Designing a nanobody against acylphosphatase

The target is acylphosphatase from Eubacteriales: MNRYFIKVYGRVQGVGFRFNTEYLADHFSLTGWVKNCDDGTVEIEAQGQEDDIEAFKIKIQQGNRFIKVKDVYLKKIDVLYEEKSFRIIY

The starting nanobody, numbered sequentially along its chain: QVQLQESGGGLVQAGGSLRLSCTTSGFTSNNYIMSWFRQAPGEEREFVGAISVITGFTDYADSVKGRFTISRDNAKNTFYLQMNSLKTEDTAVYYCAKIGLGKVVDEPEDYDYWGQGTQVTVSS

In silico complex, binder last:
Amino acid sequence: MNRYFIKVYGRVQGVGFRFNTEYLADHFSLTGWVKNCDDGTVEIEAQGQEDDIEAFKIKIQQGNRFIKVKDVYLKKIDVLYEEKSFRIIY
Amino acid sequence: QVQLQESGGGLVQAGGSLRLSCTTSGFTSNNYIMSWFRQAPGEEREFVGAISVITGFTDYADSVKGRFTISRDNAKNTFYLQMNSLKTEDTAVYYCAKIGLGKVVDEPEDYDYWGQGTQVTVSS
Repeated sequence: MNRYFIKVYGRVQGVGFRFNTEYLADHFSLTGWVKNCDDGTVEIEAQGQEDDIEAFKIKIQQGNRFIKVKDVYLKKIDVLYEEKSFRIIY
Repeated sequence: QVQLQESGGGLVQAGGSLRLSCTTSGFTSNNYIMSWFRQAPGEEREFVGAISVITGFTDYADSVKGRFTISRDNAKNTFYLQMNSLKTEDTAVYYCAKIGLGKVVDEPEDYDYWGQGTQVTVSS
């Protein structure tokens, strides 16, 4: 069980990235949150099994026709023990 | 060939300030993160802070947040660690290190390149 802070740069706001992130987090059974930031970036905290988080971070960087990820900052942070869902926050 | 060299270490009084430099060469792109680590005798290397070269985003360990600042001088291929309000527990060898995007910045084993280190000693 590990938790990561992830800051994502690129064409990542207004292009469905947060919904894509939520879908992927649910698929990999992760808990945490994703939000848009005022600087045009997206921040994520994601928690779960290490293999699932590894697959998740690969998938969110691939993007799609509309999502273009240019830079990712990733840092391990403390686990939250009672978190049960992944949510988009505002 | 990629090279990193730290400088600017020395003896400083508690409460004082010191600026470390990390001179870089041989880098072919800006797709990396530059980090500072430190290591006291008998301890593991501890993450101090990082800067994303493309975006300028900086982050710091809680123990140094508010006291240390990382910056870059593109004209000189140099990164700086400005250390203010130094404490005796900041005494360590300080290293700069380079890592690619998408890797965990506070895992020393993920880093591709390391400098040789510079000693900082904070006296009371």

All structures and binding changes here are computed predictions, not laboratory measurements.

What does glutamine do in place of Val105, in the nanobody's CDR3 loop?

Prediction: The candidate ranks lower than the starting design. Val105 rests against the target's Tyr73 and Lys75 and forms a backbone-to-backbone hydrogen bond with Leu74. Glutamine yields no reliable bound structure, so the cause is uncertain, but a flexible polar chain may fit this strand poorly.

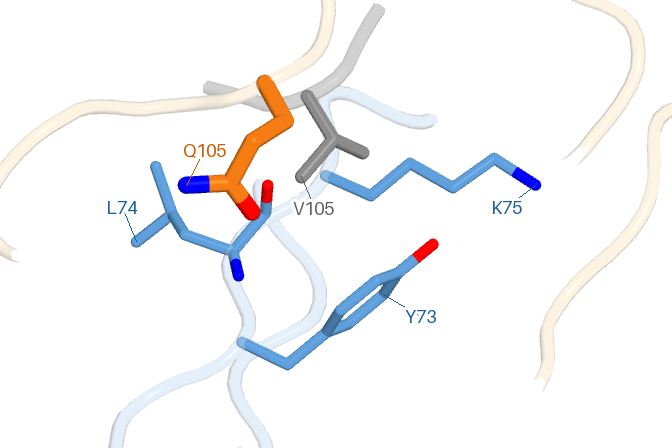
Glutamine (orange) in place of Val105 (gray), overlaid on the earlier pose, with target Tyr73, Leu74 and Lys75 (blue). Each close-up shows one of several predicted models, with close polar atoms joined by dashes; the text follows the consensus of the predictions, so the two can differ.

How about leucine in place of Val105?

Prediction: Modelled affinity falls sharply, and the nanobody's placement is again uncertain. Hydrophobicity alone seems insufficient. Unlike either replacement, valine branches next to the backbone, which may favor the extended shape that pairs with the target's Leu74.

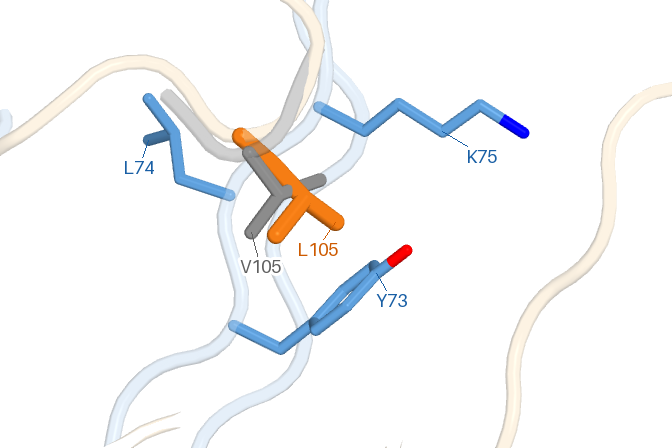
Leucine in place of Val105, overlaid on the earlier pose, with target Tyr73, Leu74 and Lys75.

What happens with glutamine in place of Phe57, in CDR2?

Prediction: This candidate is expected to be a much weaker binder. Phe57 lies against the target's Lys7 and Tyr73, where a flat ring can meet both a lysine's hydrocarbon stem and another ring. Glutamine probably cannot supply that surface, and no dependable complex emerges.

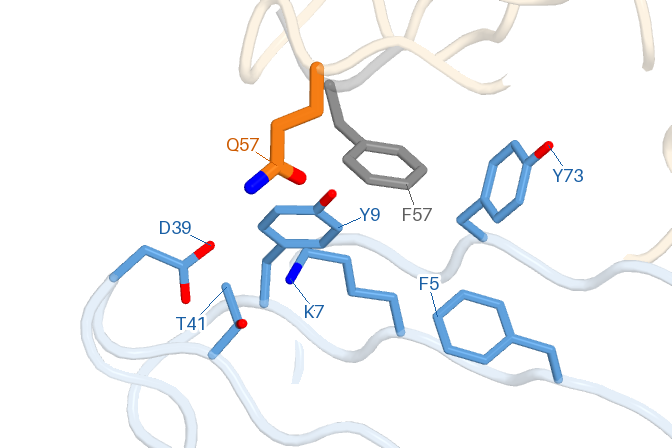
Glutamine in place of Phe57, overlaid on the earlier pose, near target Lys7, Tyr9 and Tyr73.

And lysine in place of Phe57?

Prediction: It ranks far lower, with no clear binding arrangement. Besides removing the ring, lysine brings a positive charge that the target's Lys7 may repel.

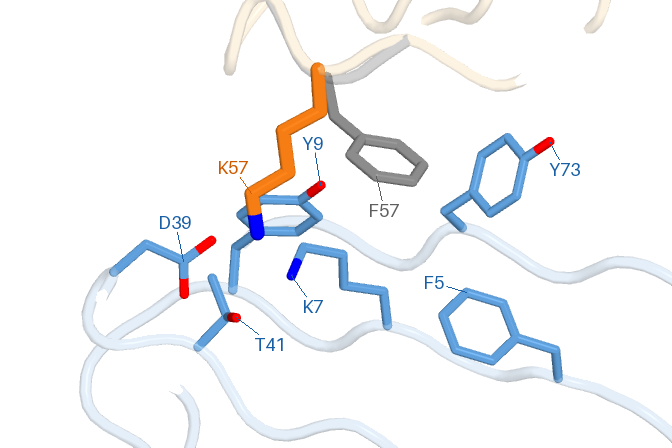
Lysine in place of Phe57, overlaid on the earlier pose, near target Lys7, Tyr9 and Tyr73.

What does arginine do in place of Leu101, in CDR3?

Prediction: The nanobody is predicted to bind more weakly. Leu101 sits against the target's Asp71. Arginine could in principle pair with that acid, but no trustworthy structure supports the idea. Leucine's fit may matter more than an opposite charge.

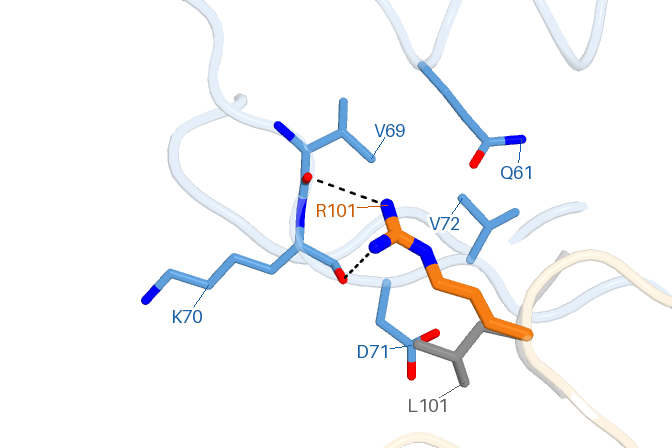
Arginine in place of Leu101, near target Lys70, Asp71 and Val72.

How does leucine fare in place of Gly102, next along the loop?

Prediction: Computed affinity falls. The backbone of Gly102 hydrogen-bonds to Lys57, on a target helix. A side chain might crowd this spot or reshape the loop, though the candidate's position is too uncertain to tell.

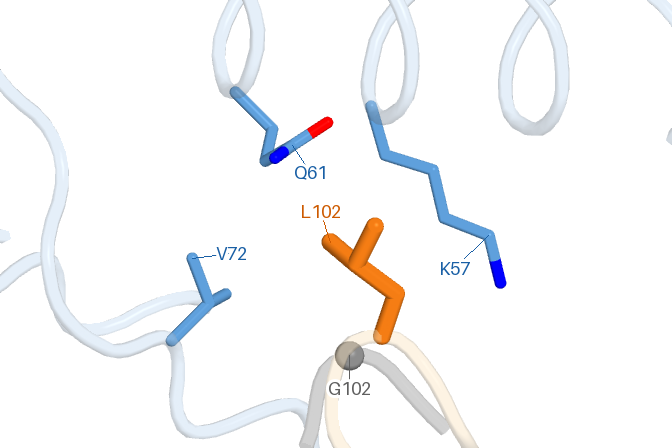
Leucine in place of Gly102, with target Lys57, Gln61 and Val72.

What about tryptophan in place of Glu107, also in CDR3?

Prediction: The candidate is predicted to bind far worse. Glu107 only grazes the target's Lys76, and tryptophan gives no convincing complex. So light a contact does not explain the size of the drop, although losing a negative charge near lysine may contribute.

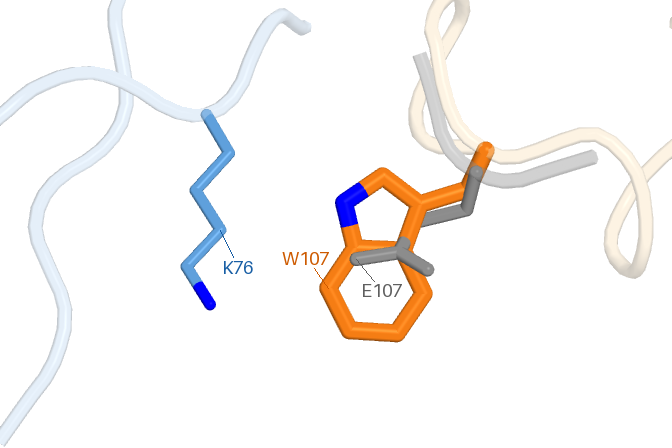
Tryptophan in place of Glu107, with target Lys76.

What happens with methionine in place of Gly102?

Prediction: It ranks lower. The fate of the bond to the target's Lys57 is unclear, since the nanobody cannot be placed reliably. Flexible methionine and branched leucine both do worse, suggesting little tolerance for bulk here.

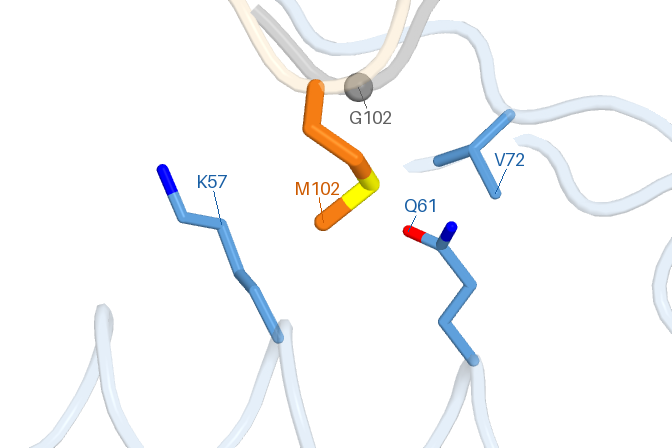
Methionine in place of Gly102, with target Lys57, Gln61 and Val72.

How does valine do in place of Phe57?

Prediction: Much weaker binding is expected, and the bound arrangement is unresolved. Valine is hydrophobic, but probably too short to span the target's Lys7 and Tyr73 as the ring does.

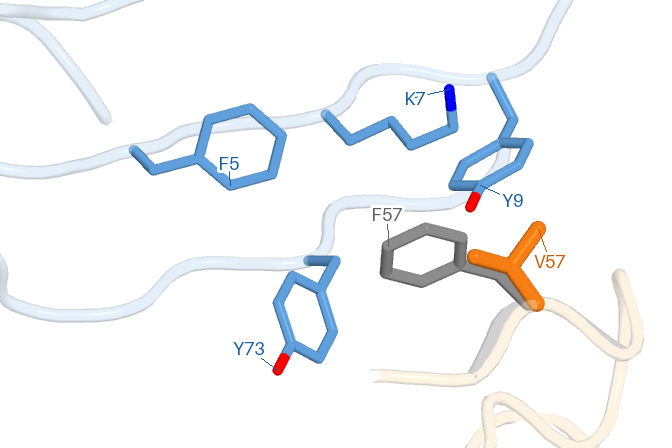
Valine in place of Phe57, overlaid on the earlier pose, near target Lys7, Tyr9 and Tyr73.

What comes of methionine in place of Lys103, in CDR3?

Prediction: The candidate is predicted to bind worse. Lys103 merely brushes the target's Leu74, and methionine leaves no reliable structure to compare, so the contacts do not explain the loss.

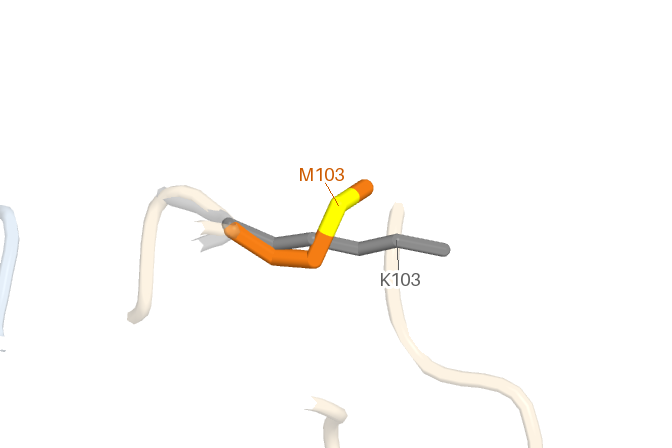
Methionine in place of Lys103, with no target residue close enough to draw.

What about glutamate in place of Asp59, in CDR2?

Prediction: Modelled affinity falls steeply. Asp59 touches and hydrogen-bonds to the target's Tyr73 while forming a salt bridge with Lys75. Glutamate keeps the charge and adds just one carbon, yet gives no dependable complex. These interactions probably require the shorter reach.

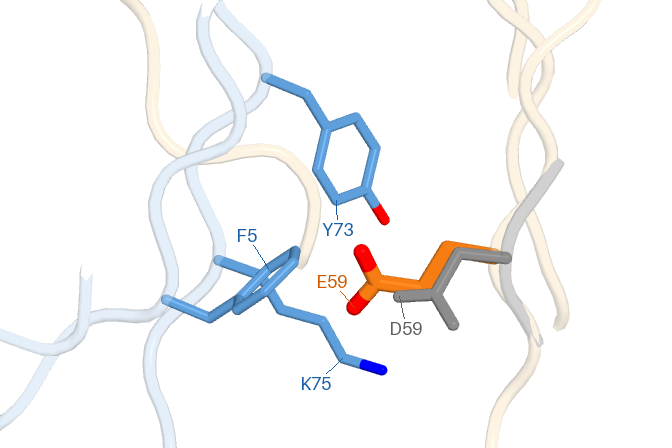
Glutamate in place of Asp59, overlaid on the earlier pose, with target Phe5, Tyr73 and Lys75.

How does arginine fare in place of Phe57?

Prediction: It ranks far lower, so the starting nanobody remains the best design so far. Arginine's flat tip can stack on rings, but no clear complex emerges. All four replacements suggest that the target's Lys7 and Tyr73 prefer a broad, uncharged aromatic partner.

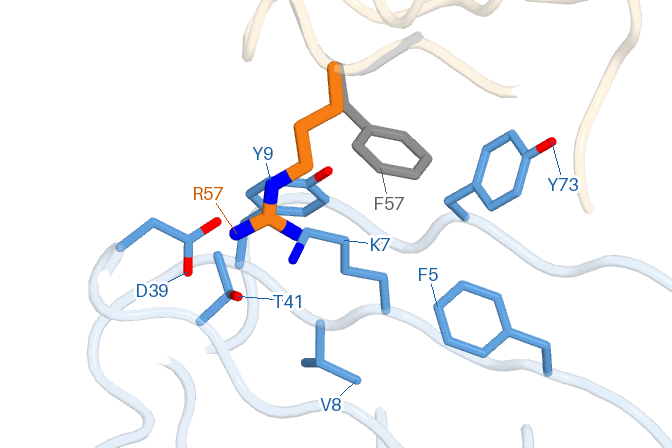
Arginine in place of Phe57, overlaid on the earlier pose, near target Lys7, Tyr9 and Tyr73.

What does serine do in place of Thr55, in CDR2?

Prediction: The nanobody is predicted to bind more tightly. Serine keeps threonine's contact with the target's Tyr9 and adds hydrogen bonding to Asp71 through both backbone and side chain. Dropping a methyl group may let the hydroxyl turn toward the acid. This becomes the best design so far.

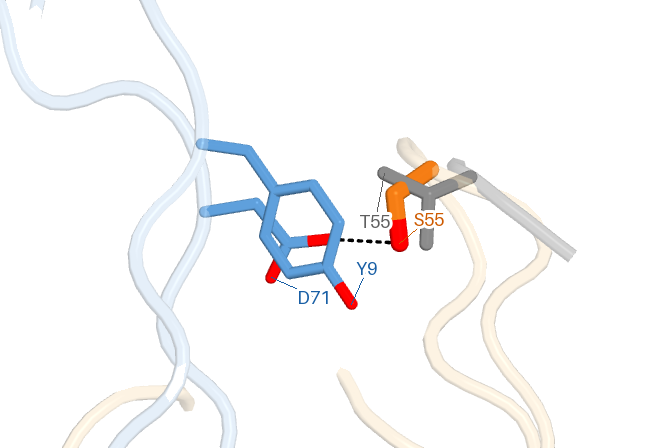
Serine in place of Thr55, with target Tyr9 and Asp71.

With Ser55 kept, what happens with glutamate in place of Asp110, in CDR3?

Prediction: The candidate ranks higher than the best design so far and takes over. Neither residue makes lasting contact with the target, so the contacts offer no explanation. An indirect effect on loop shape is possible.

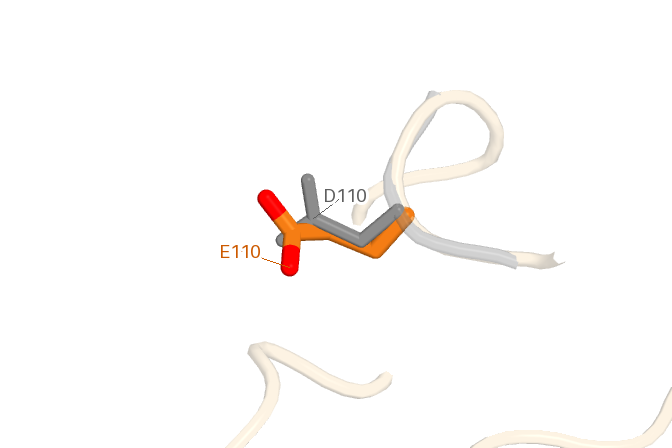
Glutamate in place of Asp110, with no target residue close enough to draw.

Keeping Ser55 and Glu110, how about asparagine in place of Asp106, in CDR3?

Prediction: Computed affinity rises greatly, and the replacement is carried forward. Like aspartate, asparagine lies against the target's Lys75 and hydrogen-bonds to the backbone of Lys76, but it also nestles against Lys76. Its neutral amide can donate as well as accept hydrogen bonds, which may suit a close approach to this strand.

Its neighbors gain too: Val104 now touches the target's Lys76, Val105 presses against Leu74, and Glu107 forms a salt bridge with Lys76. In CDR2, Ser55 loses its backbone hydrogen bond to the target's Asp71.

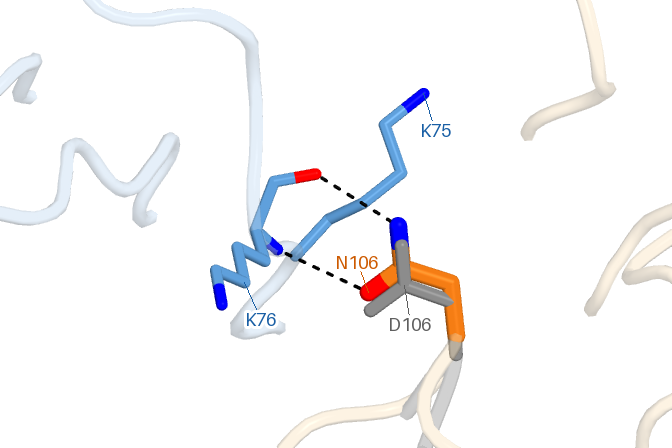
Asparagine in place of Asp106, with target Lys75 and Lys76.

On that design, what does lysine do in place of Ile54, in CDR2?

Prediction: It is expected to be a far weaker binder than the best design so far, so isoleucine stays. Ile54 rests against the target's Asp71, whereas lysine hardly reaches it, and the nanobody's Ser52 loses its hydrogen bond to the same residue. Isoleucine may help hold the loop in position.

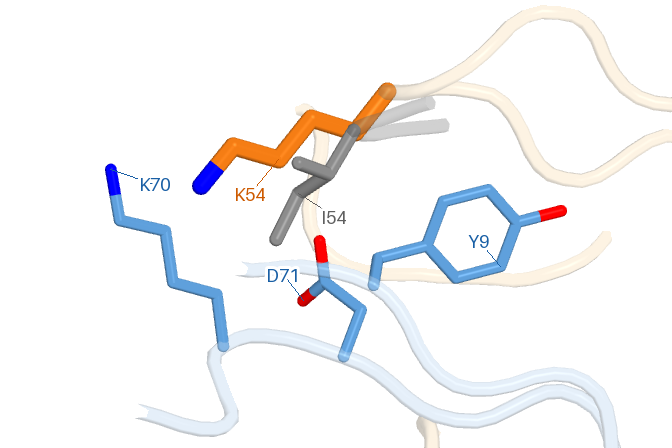
Lysine in place of Ile54, with target Tyr9, Lys70 and Asp71.

The best design overall combines serine in place of Thr55, asparagine in place of Asp106 and glutamate in place of Asp110. It ranks far higher than the start, and its interface is modelled with confidence.

Its sequence is: QVQLQESGGGLVQAGGSLRLSCTTSGFTSNNYIMSWFRQAPGEEREFVGAISVISGFTDYADSVKGRFTISRDNAKNTFYLQMNSLKTEDTAVYYCAKIGLGKVVNEPEEYDYWGQGTQVTVSS

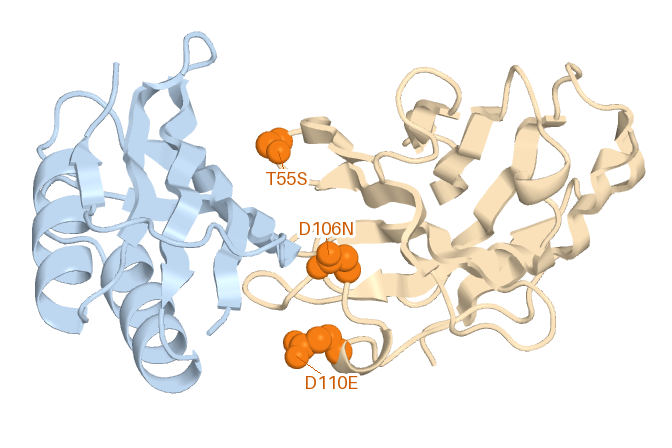
The final complex, with the target pale blue, the nanobody pale orange and the changed side chains as orange spheres.

The predictions favor a binder that grips the target's strand from Asp71 to Lys76 with both CDR2 and CDR3. Around the target's Tyr73, they favor an aromatic ring at nanobody position 57 and a short acid at 59 that also pairs with Lys75. Ile33 of CDR1 adds packing, though it is untested. Around the target's Asp71, they favor hydrophobic Ile54 and Leu101 alongside the hydrogen-bonding Ser52, with a small serine at 55 against the target's Tyr9.

In CDR3, the preferred pattern is glycine at 102, lysine at 103, compact valines at 104 (also untested) and 105, a neutral amide at 106, and an acid at 107 facing the target's Lys76. Glutamate at 110 is favored without steady contact. The predictions argue against removing the ring at 57, lengthening the side chains at 59 or 105, adding bulk at 102 or 107, and putting a positive charge at 54 or 101 simply because the target has an acid nearby.